Designing an antibody against a Bacillota cupin domain

This site on a cupin domain from Bacillota poses a mixed chemical problem. Acidic side chains, lysines and exposed loop backbone lie beside valines and isoleucines, so a binder must cover nonpolar surface while compensating polar groups for the water they lose.

Target sequence: MVVKLNNMEKQVRSELKGGKGDIHFLNCVSKDTIPNCRLLSYMTIPPEGSIGEHEHVEETECYVIKSGKGVVIDNGKKIDISAGDVVITGNGDVHSVINTENEDLEILAFIVLN

Starting antibody Fv: VH: QVQLQESGPGLVKPSETLSLTCTVSGFSGNRGFRHWVRQAPGKGLEWLGVIRYGGKTNYNTPFTSRLTISVDTSKNQFSLKLSSVTAADTAVYYCARYDEDDGEHWGQGTLVTVSS VL: EIVLTQSPDFQSVTPKEKVTITCRASQSVYHVLHWYQQKPDQSPKLLIKHASTLESGIPSRFSGSGSGTDFTLTINSLEAEDAATYYCQQRLELPRTFGQGTKLEIK

This is the structural model for those sequences.
Amino acid sequence: MVVKLNNMEKQVRSELKGGKGDIHFLNCVSKDTIPNCRLLSYMTIPPEGSIGEHEHVEETECYVIKSGKGVVIDNGKKIDISAGDVVITGNGDVHSVINTENEDLEILAFIVLN
Amino acid sequence: QVQLQESGPGLVKPSETLSLTCTVSGFSGNRGFRHWVRQAPGKGLEWLGVIRYGGKTNYNTPFTSRLTISVDTSKNQFSLKLSSVTAADTAVYYCARYDEDDGEHWGQGTLVTVSS
Amino acid sequence: EIVLTQSPDFQSVTPKEKVTITCRASQSVYHVLHWYQQKPDQSPKLLIKHASTLESGIPSRFSGSGSGTDFTLTINSLEAEDAATYYCQQRLELPRTFGQGTKLEIK
Repeated sequence: MVVKLNNMEKQVRSELKGGKGDIHFLNCVSKDTIPNCRLLSYMTIPPEGSIGEHEHVEETECYVIKSGKGVVIDNGKKIDISAGDVVITGNGDVHSVINTENEDLEILAFIVLN
Repeated sequence: QVQLQESGPGLVKPSETLSLTCTVSGFSGNRGFRHWVRQAPGKGLEWLGVIRYGGKTNYNTPFTSRLTISVDTSKNQFSLKLSSVTAADTAVYYCARYDEDDGEHWGQGTLVTVSS
Repeated sequence: EIVLTQSPDFQSVTPKEKVTITCRASQSVYHVLHWYQQKPDQSPKLLIKHASTLESGIPSRFSGSGSGTDFTLTINSLEAEDAATYYCQQRLELPRTFGQGTKLEIK
């Protein structure tokens, strides 16, 4: 199965997890397409945008940073991120993501159920 | 609607343990960030610590040896214990909860006086 | 630890005036800076999230601006009910920290 970029569902989430700005999603697959995966999406965080601090419970979220730069707050610790980096958060961990640059921060995100 | 209420003794003797409970209503479950904040008379707000999913805690540095925050999800309660108190621990104690879906809620505060 | 310093500590104000309160962080908190209002004998009330986002139910005369280390809370056309102490809070890192507070009184 191949999902073409132009056929992906578009979604905008404002103040995601209590963050700032509009986060643009391209949802790569529908629910239940991939076993034990409840999300596989491209996310675009605009300049000065953020995903607010939140927990992951009985799941693991991965961010693959495609382009741009930013900061992740990983269980209360600030860590710089850039293209090519991978952020892994699960098993009751907490994170937030901040776009610190004037360019979009582009992330491939997926969530695996435990 | 989510509501928080602090309860516990208003008077504690020096060197003893200050113990407070925050009861959460209008919500059930074990998600969210549960905070304790205090305010000495005439002073500003001081963040004490947080407990979240899985019993994970973070405490403000001055309190790491004296402070315990715990949760009892079966009662929708979370608690504060501060050991070895002195007059400097006299304050109004607030509980607060943040959740990504329910927002932020504060209790009314309860004054605890540390005195002989 | 991130230290927040507010200015002024105290301000006596007249209704209908524009009031500004500043908060300076000891290091960058990006936009992760919140503002609270606390009236006498009440718990703190969240006004502004992430430097500039107005909390639901808060009057539009309140606004926030800034990023990095320098932030401003503005009250346009002050109302008598706005007499309170205002705190900034950073939520970037643990421990969370508050500014020392700014007390507004009505003349």

All structures, and all verdicts on binding, are computed rather than measured. H: and L: mark the antibody's heavy and light chains, each numbered sequentially, and unprefixed residues belong to the target. Each candidate is compared with the parent sequence, the best design so far.

1. This candidate has glycine in place of H:Glu100, which salt-bridges Lys17 from CDR-H3, and lysine in place of L:Arg96, which pairs with Glu53 from CDR-L3. It is a stronger predicted binder and becomes the parent sequence. Lysine keeps the Glu53 bridge, while H:Asp101 takes over Lys17. Glycine may let the loop settle more comfortably, though neither mutation is isolated.

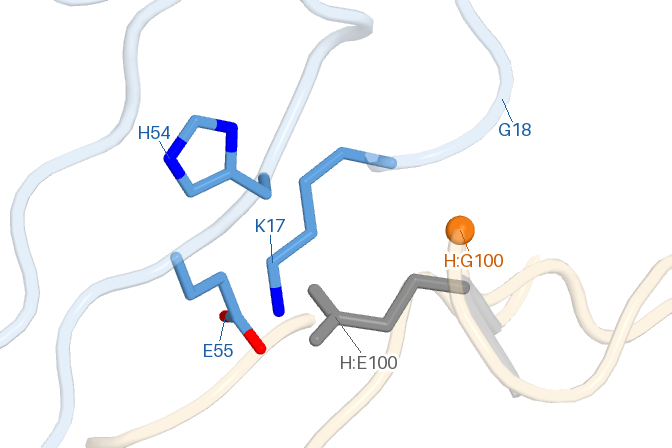
Glycine in place of H:Glu100 near Lys17 and Gly18, with the old residue gray, the new orange and the target blue. Dashes in these pictures mark polar contacts in a single prediction; a bond that most other predictions lack is treated as absent in the text.

2. Serine replaces H:Phe33, which lies against Glu53, His54, Glu55 and Val94, and phenylalanine replaces H:Tyr98, which hydrogen-bonds to the Lys17 backbone. Glutamate replaces H:Gly100 and aspartate replaces L:Leu94, both largely unengaged. The mutations probably leave the antibody binding less tightly, by prediction, and are dropped. H:Glu100 regains Lys17 and L:Asp94 reaches Gly76, but this apparently cannot repay the lost aromatic packing and tyrosine hydrogen bond.

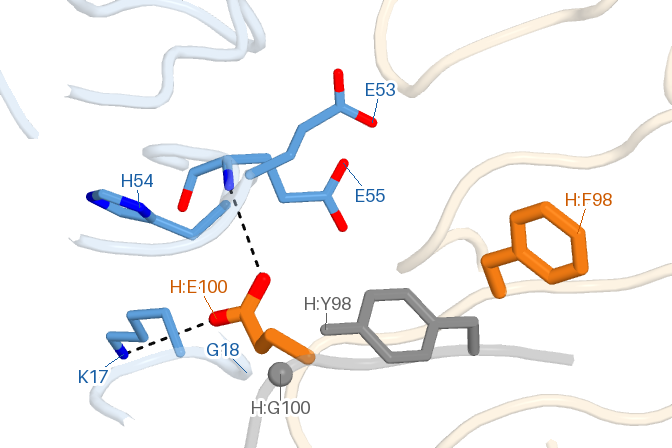
Glutamate in place of H:Gly100 and phenylalanine in place of H:Tyr98, near Lys17 and Glu55.

3. Arginine goes in place of H:Tyr53, which contacts Glu55, Val57 and Gly92 from CDR-H2, and phenylalanine in place of L:His31, which touches Lys20 and hydrogen-bonds to Ser50 from CDR-L1. Introduce both and you get no real shift in predicted binding, so the parent sequence stays. The phenyl ring spreads across Lys20, Glu48, Gly49, Ser50 and Ile98, while H:Gly32 and H:Phe33 lose Glu55. Gains and losses may cancel.

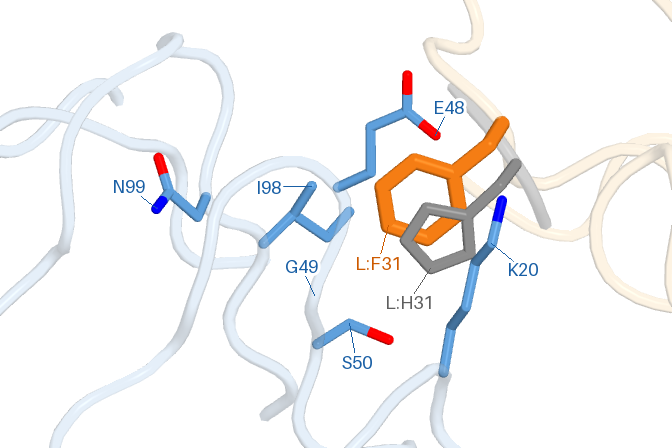
Phenylalanine in place of L:His31, near Lys20, Ser50 and Ile98.

4. Phenylalanine in place of L:His31 now comes with leucine in place of H:Phe33, the CDR-H1 ring beside Glu53 and Val94. Asparagine replaces H:Gly54 and aspartate replaces L:Leu94, neither in steady contact. Introducing these increases predicted affinity, and all are carried forward. H:Asn54 hydrogen-bonds to Asp93 and the backbones of Asn91 and Gly92, L:Asp94 pairs backbones with Gly76, L:Phe31 repeats its broad packing, and H:Leu33 holds Glu53 and Val94. The asparagine network plausibly helps, but the credit is shared.

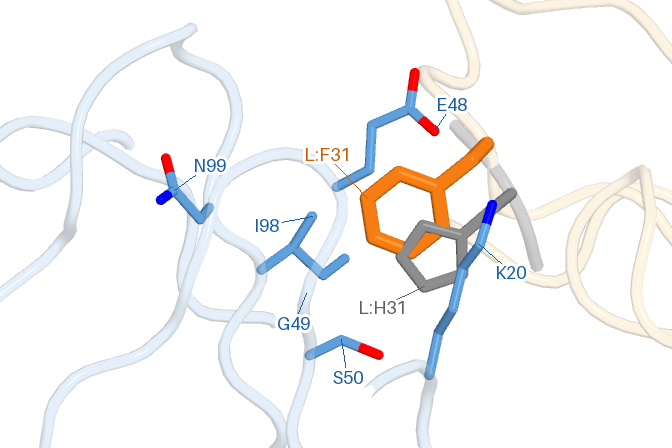
Phenylalanine in place of L:His31, near Glu48, Gly49 and Ile98.

5. Valine replaces H:Gly32, whose backbone bonds to Glu55, and arginine replaces L:Lys96, the partner of Glu53. Here the call is that predicted binding is down, and neither is kept. Both interactions survive, but H:Arg31 now approaches the like-charged Arg38. That repulsion, or strain from a branched residue at a glycine position, could be responsible.

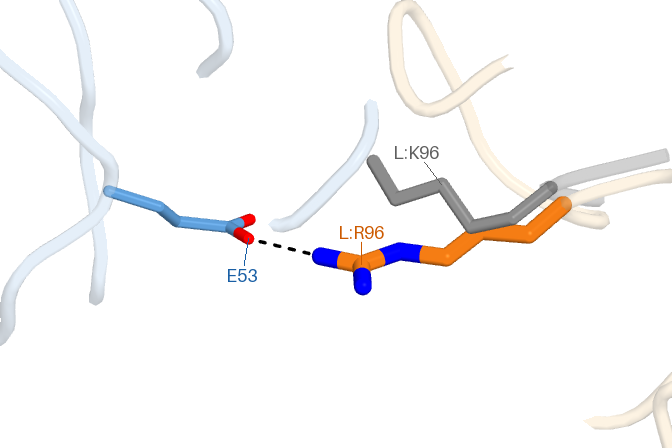
Arginine in place of L:Lys96, near Glu53.

6. In CDR-L3, phenylalanine replaces L:Leu92, which rests on Ile73 and Lys78, and serine replaces L:Glu93, which grazes Gly76 and Lys78. This variant is a weaker predicted binder than the parent sequence, which stands. The ring adds Val71 and Ile98 to the leucine's partners, so the contacts do not explain the decline.

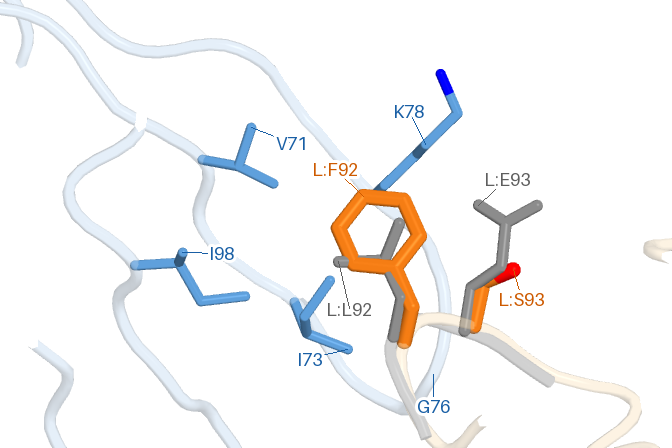
Phenylalanine in place of L:Leu92 and serine in place of L:Glu93, near Ile73 and Lys78.

7. Histidine replaces H:Tyr53, on Val57, and valine replaces H:Gly100, now backbone-bonded to Gly18. Tyrosine replaces the broadly packed L:Phe31, and asparagine the peripheral L:Glu93. The set is expected to leave the antibody binding far less tightly and is discarded. L:Tyr31 retains only Lys20, and the Gly18 bond and H:Asn54's bond to Gly92 disappear, suggesting that added bulk shifts the whole pose.

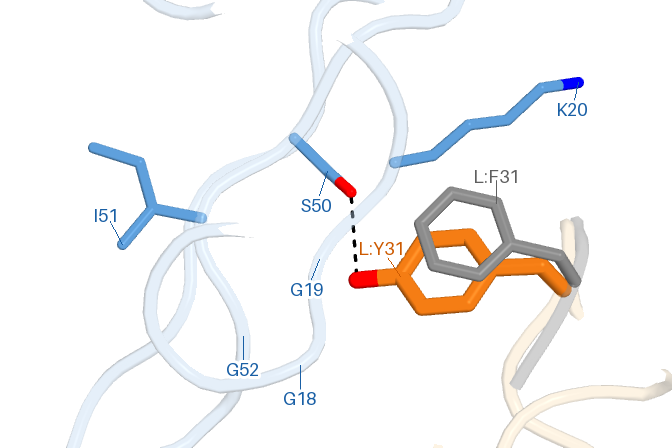
Tyrosine in place of L:Phe31, near Lys20 and Ser50, with the old binder laid onto the new pose.

8. Arginine goes in place of H:Gly32, bonded to Glu55, and aspartate in place of H:Tyr98, bonded to the Lys17 backbone. Make these mutations and you get a steep decline in modelled binding, so the parent sequence stays. Both hydrogen bonds vanish, although H:Arg34 gains a bridge to Glu55. Aspartate is probably too short to stand in for tyrosine, and arginine may distort CDR-H1.

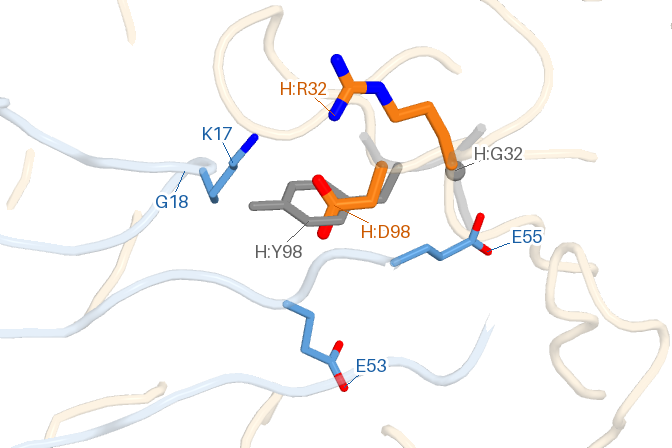
Arginine in place of H:Gly32 and aspartate in place of H:Tyr98, near Lys17 and Glu55.

9. Aspartate replaces H:Asn54, the partner of Asn91, Gly92 and Asp93, and asparagine replaces H:Asp101, which bridges Lys17. Leucine replaces L:Val32, on Ile98, and aspartate the peripheral L:Glu93. Introducing them sharply decreases computed affinity, and none is kept. H:Asp54 loses the hydrogen bonds and faces Asp93 with like charge, while the bridges to Lys17 and from H:Lys56 to Asp93 break. These electrostatic costs seem the likeliest cause.

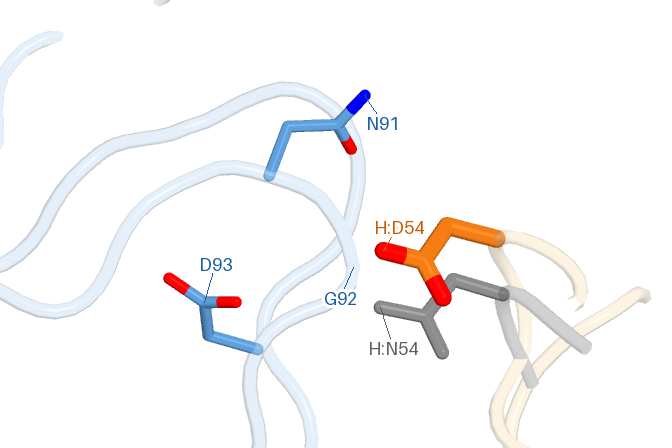
Aspartate in place of H:Asn54, near Asn91, Gly92 and Asp93.

10. Tryptophan goes in place of H:Tyr53, on Val57, and tyrosine in place of L:Phe31, which spans the patch around Gly49. The verdict is that predicted binding is down, and the parent sequence stands. Tryptophan adds contacts and tyrosine bonds to the Glu48 and Gly49 backbones, but the tyrosine leaves Ser50 and L:Val32 loses Ile98. Accommodating the hydroxyl may cost more than its bonds return.

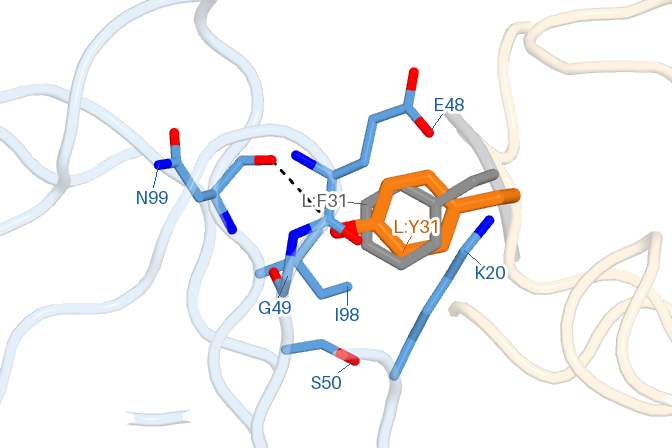
Tyrosine in place of L:Phe31, near Glu48, Gly49 and Ile98.

11. Histidine replaces H:Arg31, on Glu55; valine replaces H:Tyr53, on Val57; leucine replaces H:Gly100, bonded to Gly18; and aspartate replaces L:Tyr30, on Val71 and Thr100. This variant is a far weaker predicted binder and is dropped. No reliable model of its complex emerges, so blaming the lost aromatic rings or a crowded CDR-H3 is conjecture.

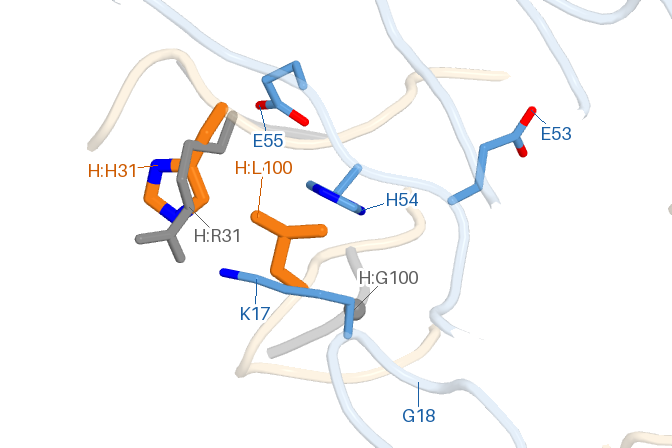
Leucine in place of H:Gly100 and histidine in place of H:Arg31, with Lys17, Gly18 and Glu55.

12. Asparagine replaces L:Ser52, which brushes Lys20 from CDR-L2, and arginine replaces L:Lys96, paired with Glu53. The pair is predicted to leave the antibody binding more tightly, giving a new parent sequence. Asparagine hydrogen-bonds to Lys20, perhaps through its longer reach, and arginine keeps the salt bridge. Since candidate 5 carries the same arginine, its valine now looks the likelier liability.

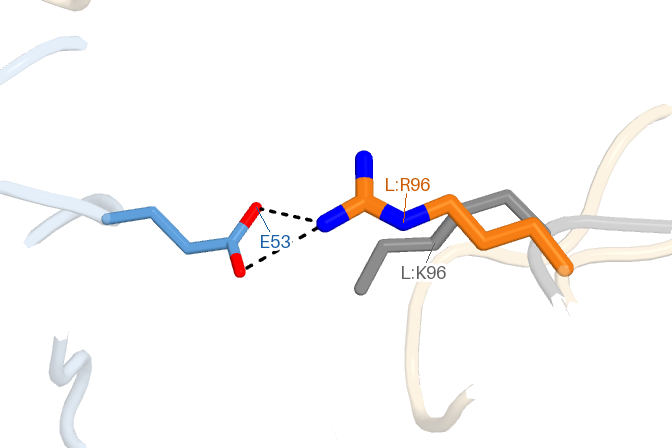
Arginine in place of L:Lys96, beside Glu53.

13. Aspartate goes in place of H:Asn54, bonded to Asp93 and the neighboring backbone, and tyrosine in place of L:Phe31, packed around Gly49. Combine them and you get a large fall in predicted binding, so neither is kept. Aspartate again forfeits the hydrogen bonds, H:Lys56 loses Asp93, and tyrosine holds only Glu48. Repulsion and poorer packing probably compound each other.

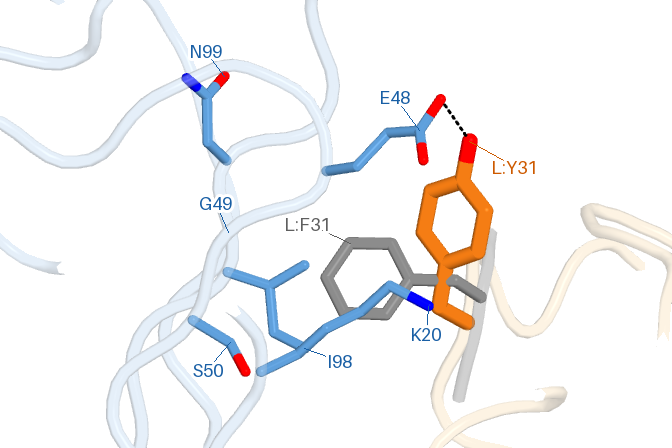
Tyrosine in place of L:Phe31, near Lys20, Glu48 and Ser50.

14. Valines replace H:Asn54, bonded around Gly92, and L:Tyr30, on Val71 and Thr100. Aspartate replaces the peripheral L:Glu93, and glycine replaces L:Arg96, the partner of Glu53. Introducing these decreases modelled affinity, and the parent sequence stays. H:Val54 and L:Gly96 disengage, while L:Val30 trades Val71 for Ile98. L:Asp93 engages Lys78 and H:Arg52 picks up Glu53, which may cushion the loss.

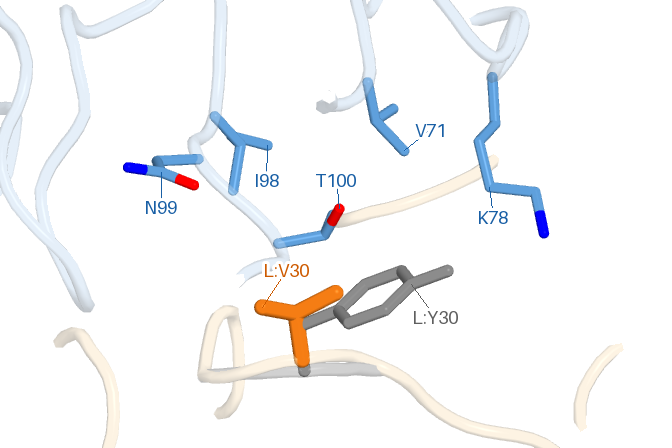
Valine in place of L:Tyr30, near Val71, Ile98 and Thr100.

15. Arginine replaces H:Gly100, now only skimming Lys17, Gly18 and Glu53, and histidine replaces L:Arg96, bridged to Glu53. The computed call is that binding is down, and both are dropped. H:Arg100 reaches His54 and Glu55 but puts positive charge beside Lys17, while histidine loses Glu53. Either could account for the result.

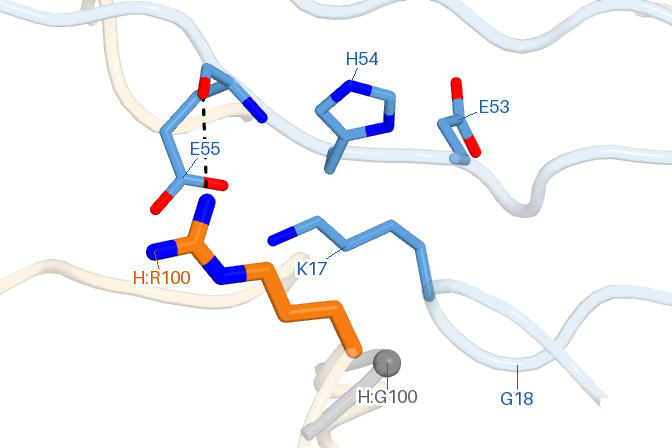
Arginine in place of H:Gly100, near Lys17, His54 and Glu55.

The best design overall is candidate 12, with a confidently modelled interface and far better predicted binding than the start. It carries H:Leu33, H:Asn54, H:Gly100, L:Phe31, L:Asn52 and L:Asp94, with L:Arg96 restored.

Final sequence: VH: QVQLQESGPGLVKPSETLSLTCTVSGFSGNRGLRHWVRQAPGKGLEWLGVIRYNGKTNYNTPFTSRLTISVDTSKNQFSLKLSSVTAADTAVYYCARYDGDDGEHWGQGTLVTVSS VL: EIVLTQSPDFQSVTPKEKVTITCRASQSVYFVLHWYQQKPDQSPKLLIKHANTLESGIPSRFSGSGSGTDFTLTINSLEAEDAATYYCQQRLEDPRTFGQGTKLEIK

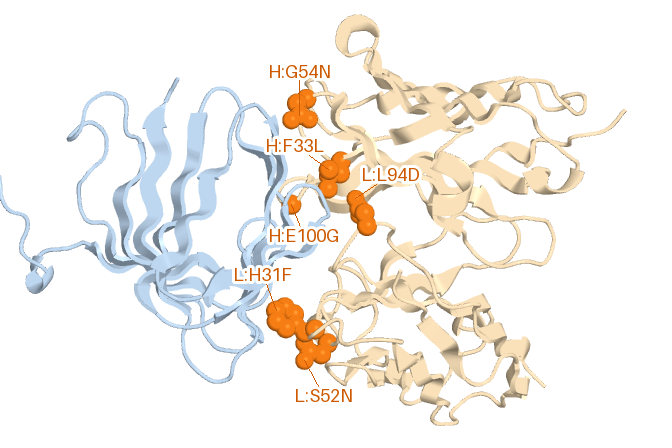
The final complex, with the target pale blue, the binder pale orange and side chains that differ from the start as orange spheres.

Because every mutation comes in company, preferences at single positions remain inferences. The predictions favor a neutral hydrogen-bonding amide at H:54, facing Asn91, Gly92 and Asp93, and an aromatic ring without a hydroxyl at L:31. They favor complementary charges around these: H:Lys56 for Asp93, H:Asp101 for Lys17, and arginine or lysine at L:96 for Glu53. L:Asn52 supplies an acceptor for Lys20, L:Asp94 a backbone bond to Gly76, and H:Leu33, H:Tyr53, L:Tyr30 and L:Leu92 the nonpolar cover. Glycine is preferred at H:32 and H:100, where the loops pass close to the target. The predictions argue against bulk at those glycines, an acid facing Asp93, a base beside Lys17, and larger rings added merely to touch more surface.